The target is the prophage CP4-57 regulatory protein AlpA.

Target sequence: MGAHEIRERLGGVSRQRAYQITSRPDFPPPVANLAQGKIWHAKDVEAWMIAHDRPLTDTRPLPR

Starting nanobody, numbered sequentially: QVQLVESGGGLVQAGGSLRLSCAASGSTSSISDMGWYRQAPGKERELVAAISMRVDVTYYADSVKGRFTISRDNAKNTVYLQMNSLKPEDTAVYYCAARDAYLSPKYWGQGTQVTVSS

This is the structural model for those sequences.
Amino acid sequence: MGAHEIRERLGGVSRQRAYQITSRPDFPPPVANLAQGKIWHAKDVEAWMIAHDRPLTDTRPLPR
Amino acid sequence: QVQLVESGGGLVQAGGSLRLSCAASGSTSSISDMGWYRQAPGKERELVAAISMRVDVTYYADSVKGRFTISRDNAKNTVYLQMNSLKPEDTAVYYCAARDAYLSPKYWGQGTQVTVSS
């Protein structure tokens, strides 16, 4: 999966938002780093997404 | 619009087994993953298990690994939670959830009670 496919799977988010998510320390490492961008294994990304549901204990304020 | 209906809850003795079902109806072709949450009285709702509808991957909370198995039947838009070796601490209302994408709001079922007696 490249950055475009990840943006779609995240819910059609901006490139900046996808970059923030894929840069988290717990996000799976890419399997390739091409001149055009990073490539991830699809199963790794899907496994991360189902494991990283937003916890119900997240108390950070919502935007006004 | 997606509707989720849980079934299979009940009362069981410790060490017993139950199988929960969650049937999805409505606009189900867009669902990316489904999962089971539970909430015990006075505690926060927690993720128990999840399954991708897109690829062959699953997730389990540490507290249920080796005892619970999540599975899916794509033809019926249904997910199952097989709960073996049940313990009193597994007592909770179990909720089915689904979402269209990682950052999409979840659809929730009404919940099914699971009670494990010692």
């Amino acid at each position: 999966m490249g950055a475009h496919e990840i943006r779609e799977r995240l819910g059609g988010v901006s490139r900046q938002r996808a970059y923030q998510i894929t840069s988290r320390p717990d996000f799976p490492p890419p399997v390739a780093n091409l001149a055009q961008g990073k490539i991830w294994h699809a199963k790794d990304v899907e496994a991360w997404m189902i494991a990283h549901d937003r916890p119900l204990t997240d108390t950070r304020p919502l935007p006004r | 619009q997606v509707q989720l209906v849980e079934s299979g809850g009940g009362l069981v003795q410790a060490g017993g087994s139950l199988r929960l079902s969650c049937a999805a109806s409505g606009s189900t072709s867009s669902i990316s993953d489904m999962g089971w949450y539970r909430q015990a009285p006075g505690k926060e709702r927690e993720l128990v298990a999840a399954i991708s509808m897109r690829v062959d991957v699953t997730y389990y909370a540490d507290s249920v690994k080796g005892r619970f198995t999540i599975s899916r039947d794509n033809a019926k838009n249904t997910v199952y939670l097989q709960m073996n070796s049940l313990k009193p601490e597994d007592t909770a209302v179990y909720y089915c959830a689904a979402r269209d994408a990682y950052l999409s709001p979840k659809y929730w079922g009404q919940g099914t009670q699971v009670t494990v007696s010692s």

All structures and binding outcomes here are computed estimates, and none has been tested by experiment.

Problem 1. What does the mutation A101G do in the starting nanobody's CDR3?

Solution. It comes out behind in the prediction. A101 only grazes the target's R9, L10 and G11, yet the variant cannot be placed reliably. Such light contact does not explain the loss.

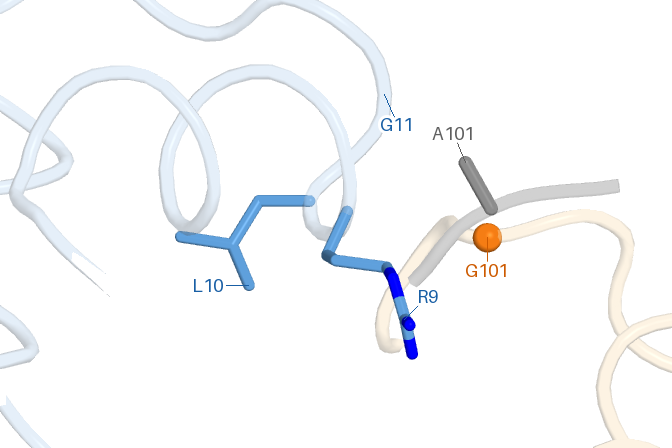
A101G beside target R9, L10 and G11, with the old side chain gray, the new one orange and target residues blue. Here and below, any dashes link polar atoms that lie close in one sampled model; some don't hold up in repeat predictions, and the text doesn't count them.

Problem 2. The starting design is still the parent, meaning the best so far. How does L103V fare?

Solution. The prediction puts it behind. L103 makes a backbone hydrogen bond with target L10 and rests against target R54. Valine, shorter and branched near the backbone, may fit this arrangement poorly, but its model is too uncertain to tell.

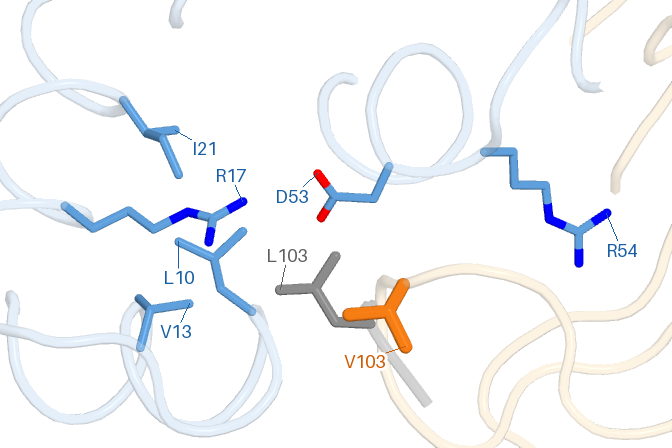
L103V with target L10, R17 and R54.

Problem 3. What follows from S52G in CDR2?

Solution. This variant also comes out behind, with no dependable binding mode predicted. S52 only brushes target E46 and I50, so lost contact is a weak explanation. Glycine might instead loosen the loop.

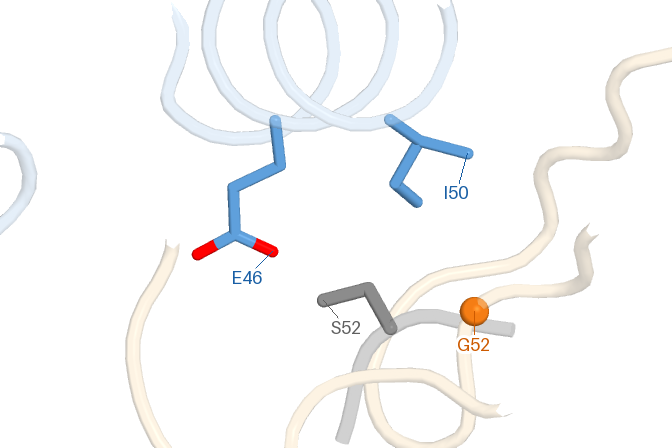
S52G with target E46 and I50.

Problem 4. How do Y59S, Y102H and K106Q perform together?

Solution. They fall behind in the prediction, and their placement is unresolved. In the parent, Y59 covers target I50 and A51, Y102 lies against L10, W48, M49 and H52, and K106 forms a salt bridge with D53. The round gives up hydrophobic surface and a charge, and either could matter.

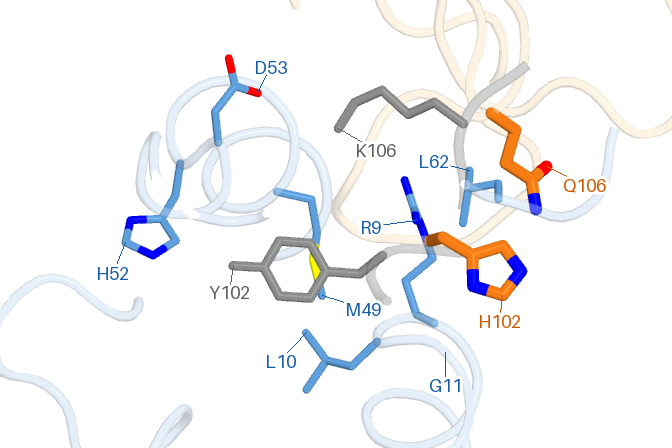
Y102H and K106Q with target L10, M49, H52 and D53.

Problem 5. What happens with A50R, R54K and A101G?

Solution. The combination comes out ahead in the prediction and becomes the parent. R50 keeps alanine's contact with target I50, adds a hydrogen bond to its backbone and reaches D53 for a salt bridge. The binder's R54 sat near the like-charged target R9, whereas K54 barely meets it. G101 stays peripheral.

The binder also shifts: its D33 pairs with target R9, although nearing the like-charged E46, and its S52 hydrogen-bonds to E46, while Y102 leaves R9 and L10. Better charge pairing plausibly helps, but this round isolates no mutation. A101G, a loss alone, is carried along.

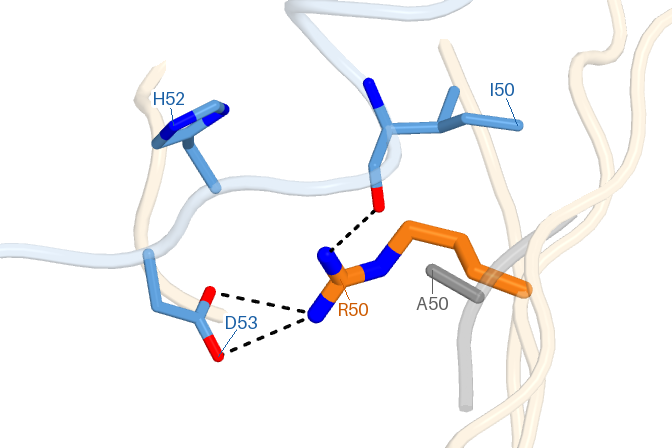
A50R with target I50, H52 and D53.

Problem 6. On this parent, what do V57Y, Y59F and L103R do?

Solution. The variant comes out behind, without a trustworthy predicted position. V57 and Y59 lie along the target helix around I50, and L103 now contacts target L10, W48, M49 and D53. Tyrosine may crowd the helix, or arginine may bring charge into a largely hydrophobic patch.

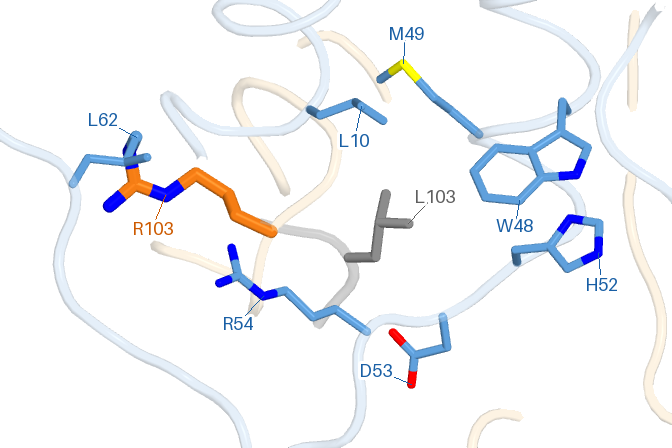
L103R with target L10, W48, M49 and D53.

Problem 7. How does the parent respond to S32A, Y102L and P105G?

Solution. The prediction places this variant ahead, and all three mutations are kept. Y102 had been lying against target R60. L102 instead settles among target L10, W48, M49, H52, D53 and L56, and makes a backbone hydrogen bond with R9. Leucine's nonpolar, branched shape seems suited to this patch.

A32 sits more closely against target R9 than serine did, and G105 loses proline's faint contact with D53. Binder L103 trades its packing with L10 and W48 for a backbone bond to L10, and K106 regains its D53 salt bridge. The credit belongs to the set.

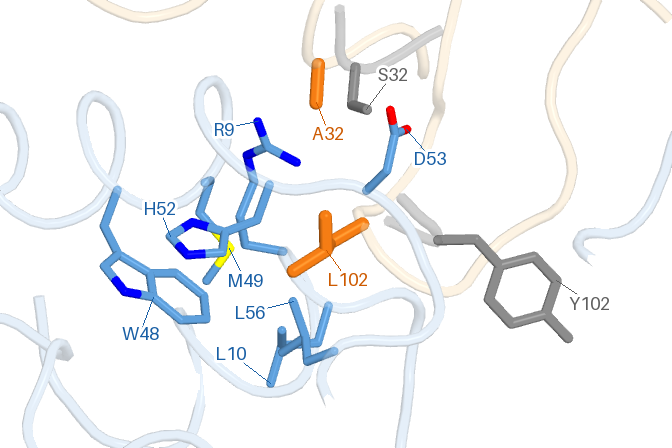
Y102L and S32A with target R9, L10, W48 and M49.

Problem 8. What is the effect of V55I, Y59F and L102R?

Solution. They come out far behind in the prediction. I55 adds contact with target K43, and F59 still covers I50 and A51. R102, however, leaves the hydrophobic patch for a salt bridge with target E8 and a backbone bond with G11. The binder shifts, and its A32 and K54 lose contact with R9. The new salt bridge probably cannot repay the lost packing, though the mutations are not separated.

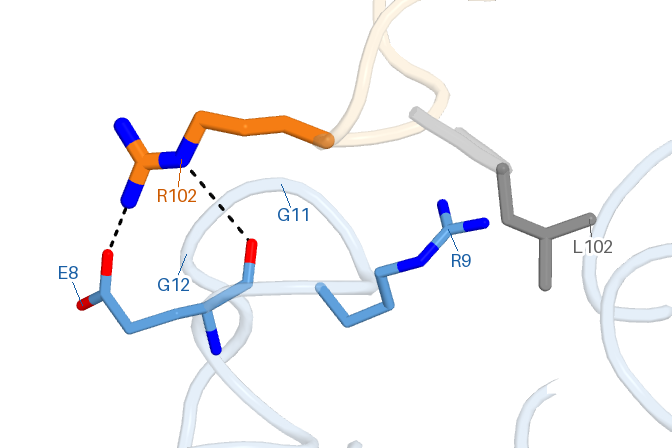
L102R with target E8, R9 and G11, the old binder overlaid on the new pose.

Problem 9. What if A32S alone restores the serine in CDR1?

Solution. It comes out behind in the prediction, which supports alanine here. Both residues lie against target R9, so the contacts leave the difference unexplained. A methyl group may suit arginine's nonpolar stem better than a hydroxyl does.

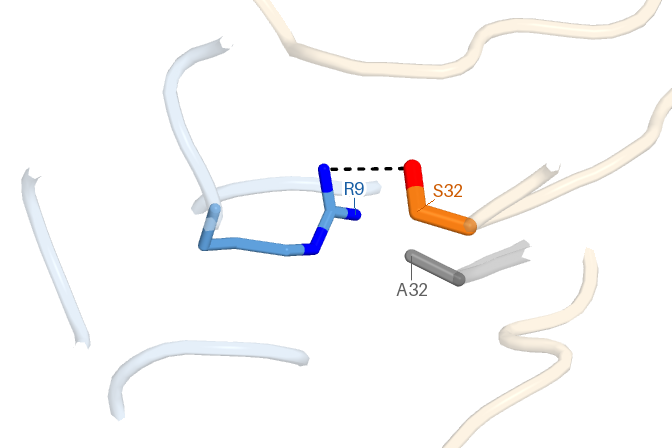
A32S with target R9.

Problem 10. How does I51L in CDR2 compare with the parent?

Solution. Leucine comes out ahead in the prediction and is carried forward. Either residue only skims target I50, and binder V57 loses its contact with A47. No new interaction accounts for the gain, which may reflect how the loop is supported.

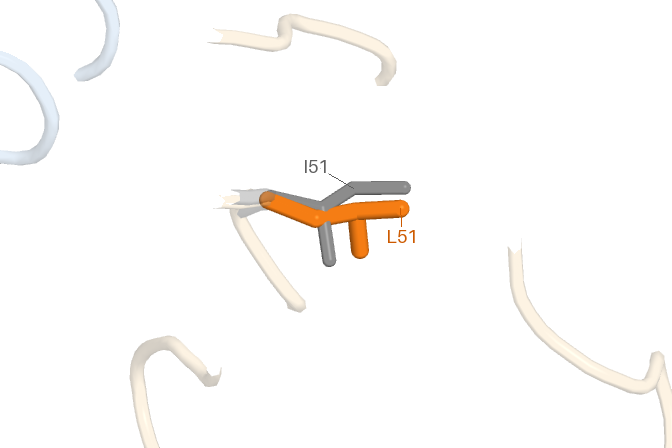
I51L, with no target residue near enough to draw.

Problem 11. What do R50A, V57A and L102Y do together?

Solution. The prediction leaves them far behind, with no reliable placement. Alanines cannot reproduce R50's bonds to target I50, H52 and D53, or V57's reach across K43, E46 and I50. Tyrosine occupied the hydrophobic patch in the starting design, so L102Y need not be the cause.

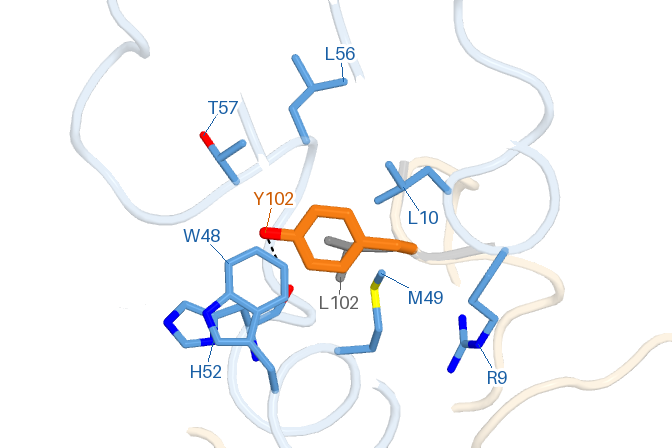
L102Y with target L10, W48, M49 and H52.

Problem 12. How do A32W, G101E and L103N fare?

Solution. This variant comes out far behind, its predicted position uncertain. Two small residues near target R9 become larger, which could crowd that edge. Asparagine also puts a polar group where leucine lay against target R17 and R54.

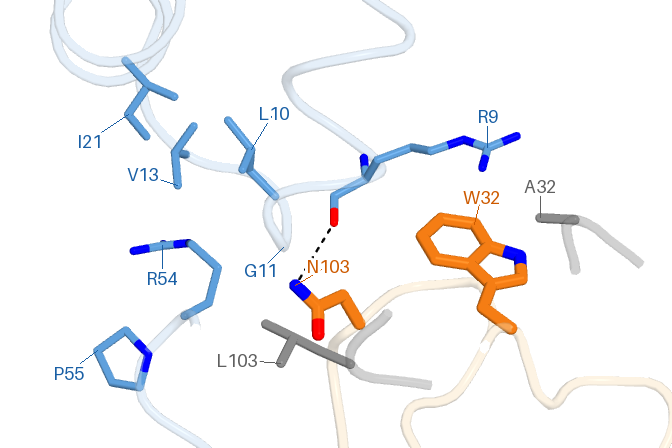
L103N and A32W with target R9, L10 and R54.

Problem 13. What results from A32S, D33N and K54R?

Solution. They land far behind in the prediction, which finds no convincing complex. All three parent residues contact target R9. N33 lacks the charge for aspartate's salt bridge, and arginine at binder position 54 may bring back the starting design's repulsion. A32S is already unfavorable alone.

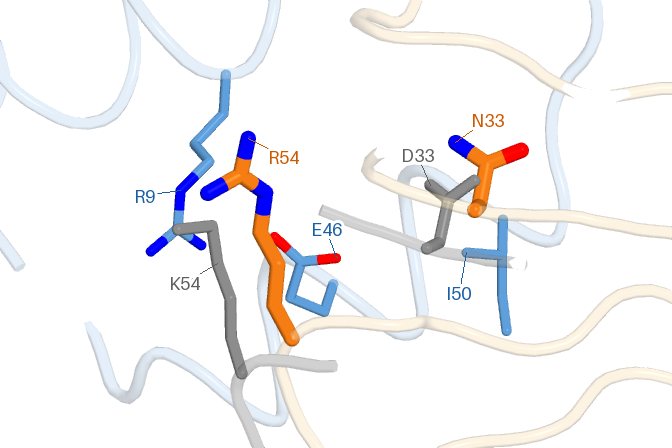
K54R and D33N with target R9, E46 and I50.

Problem 14. What happens with R50I, S52R and K54M?

Solution. The variant comes out far behind in the prediction and cannot be positioned with confidence. Isoleucine cannot form R50's salt bridge with target D53. Arginine may be too large where S52 hydrogen-bonds to target E46, and methionine removes a positive charge near that glutamate.

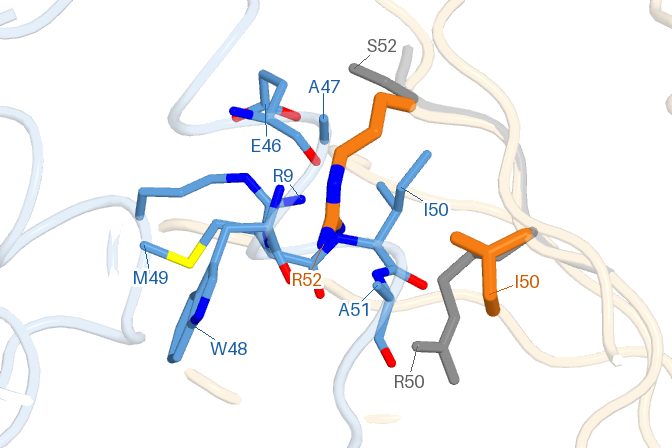
R50I and S52R with target R9, E46 and I50, the variant overlaid on the parent's pose.

Problem 15. What does G101T do alone?

Solution. Threonine comes out far behind in the prediction. It only grazes target E8 and R9, but contacts vanish elsewhere: binder A32 with R9, S52's packing with E46, and R99's salt bridge with D53. A branched side chain may distort CDR3. Since alanine beat glycine in the starting design, the preference here seems to depend on the surroundings.

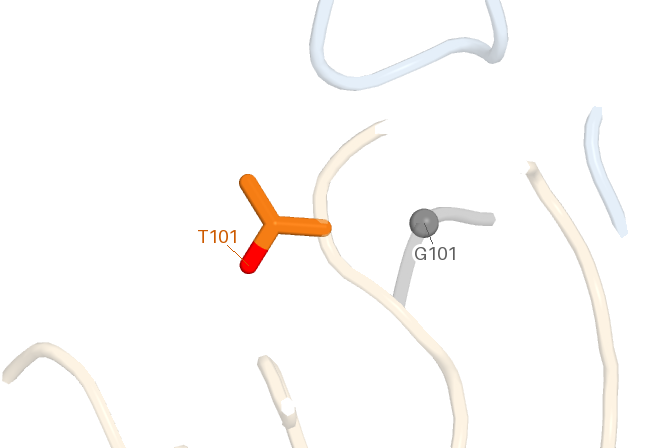
G101T, with the old binder overlaid on the new pose and no target residue near enough to draw.

Problem 16. And what does R50A do alone?

Solution. The prediction puts it far behind. A50 still touches target I50, but the hydrogen bonds to the I50 and H52 backbones and the salt bridge with D53 are gone. Binder R99 loses its D53 bridge too, and V57's renewed contact with A47 does not compensate. This round isolates the arginine, which appears to anchor the polar network at the end of the target helix.

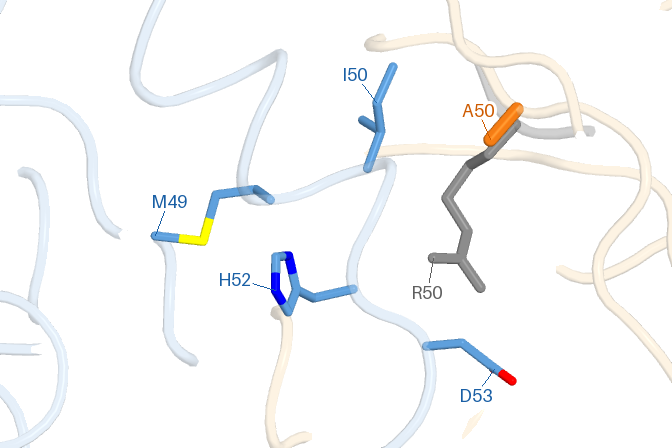
R50A with target I50, H52 and D53.

Problem 17. How do D33V, Y59D and L103F perform?

Solution. They come out far behind, with no settled binding mode in the prediction. V33 cannot pair with the charge of target R9, D59 places an acid where a ring covered I50 and A51, and F103 adds bulk near R17 and R54. Any of these could contribute.

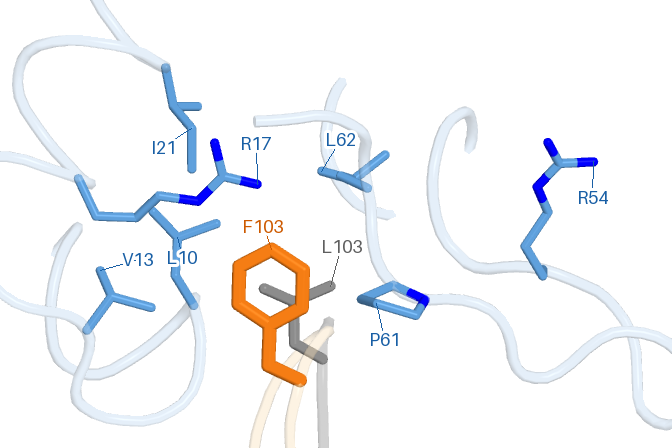
L103F with target L10, R17 and R54.

Problem 18. What is the effect of D100L in CDR3?

Solution. It comes out ahead in the prediction and joins the parent. D100 only brushed target R9, and L100 makes no lasting contact with the target. The contacts do not explain the gain, though a change in the loop's preferred shape is possible.

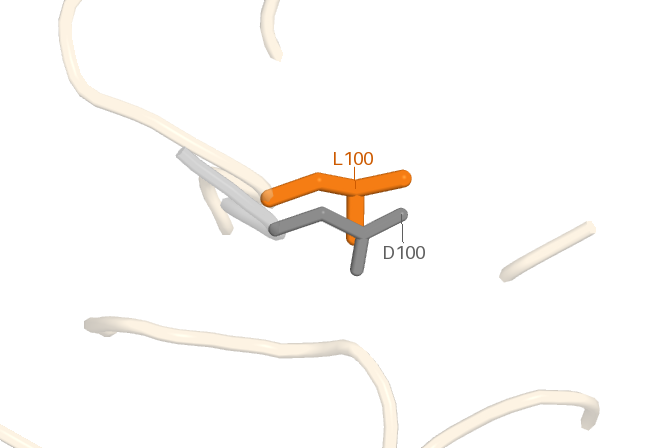
D100L, with no target residue near enough to draw.

Problem 19. What follows from D33P, R50S and S52N?

Solution. The variant falls far behind in the prediction, and its placement is unreliable. It removes the side chains that form salt bridges with target R9 and D53 from positions 33 and 50, and alters the one hydrogen-bonded to E46. Losing R50 was already costly by itself.

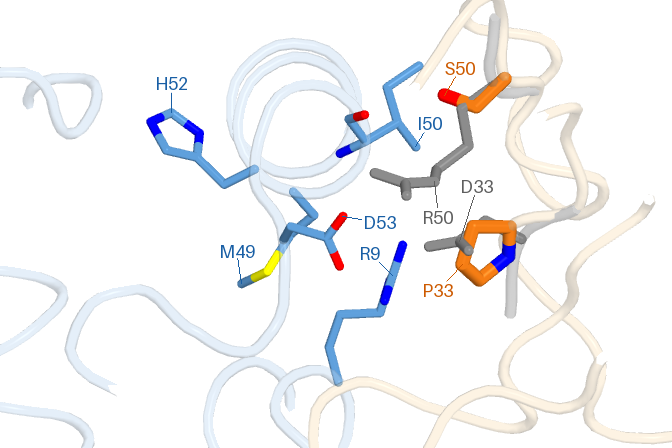
R50S and D33P with target R9, I50 and D53, the variant overlaid on the parent's pose.

The best design is the one from round 18, which comes out far ahead of the start in the prediction, with a confidently modeled interface. It carries S32A, A50R, I51L, R54K, D100L, A101G, Y102L and P105G.

Final sequence: QVQLVESGGGLVQAGGSLRLSCAASGSTSSIADMGWYRQAPGKERELVARLSMKVDVTYYADSVKGRFTISRDNAKNTVYLQMNSLKPEDTAVYYCAARLGLLSGKYWGQGTQVTVSS

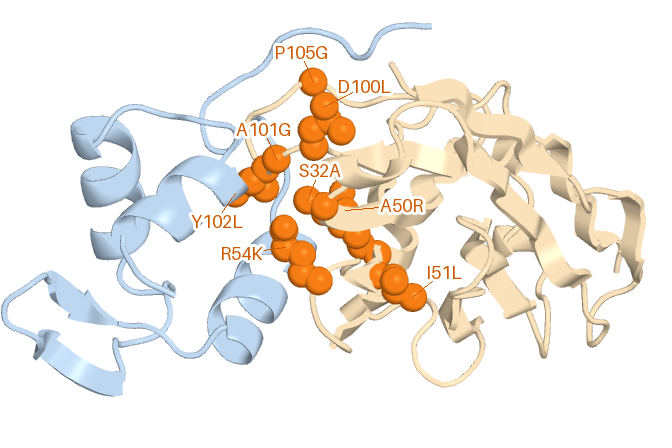
The final complex, with the target pale blue, the binder pale orange and side chains that differ from the start as orange spheres.

The predictions favor a binder that combines matched charges with compact hydrophobic packing. Target D53 is met by binder R50, R99 and K106, along with a hydrogen bond from Y37. Arginine at 50 has the clearest support, and it also bonds to the target's backbone. Target R9 pairs with binder D33 and rests against A32, while target E46 takes a hydrogen bond from S52 and contacts K54.

Binder L102 fills the patch around target L10, W48 and M49, and it and L103 make backbone bonds with R9 and L10. Binder V55, V57 and Y59 cover the target helix from K43 to A51. Leucines at 51 and 100 are favored despite making little or no contact.

In this setting, the predictions argue against removing R50, restoring serine at 32, or placing threonine at 101. Shortening L103 to valine was unfavorable in the starting design. With less certainty, because these mutations came in groups, they also discourage neutralizing D33 or putting a charge at 102 or 103.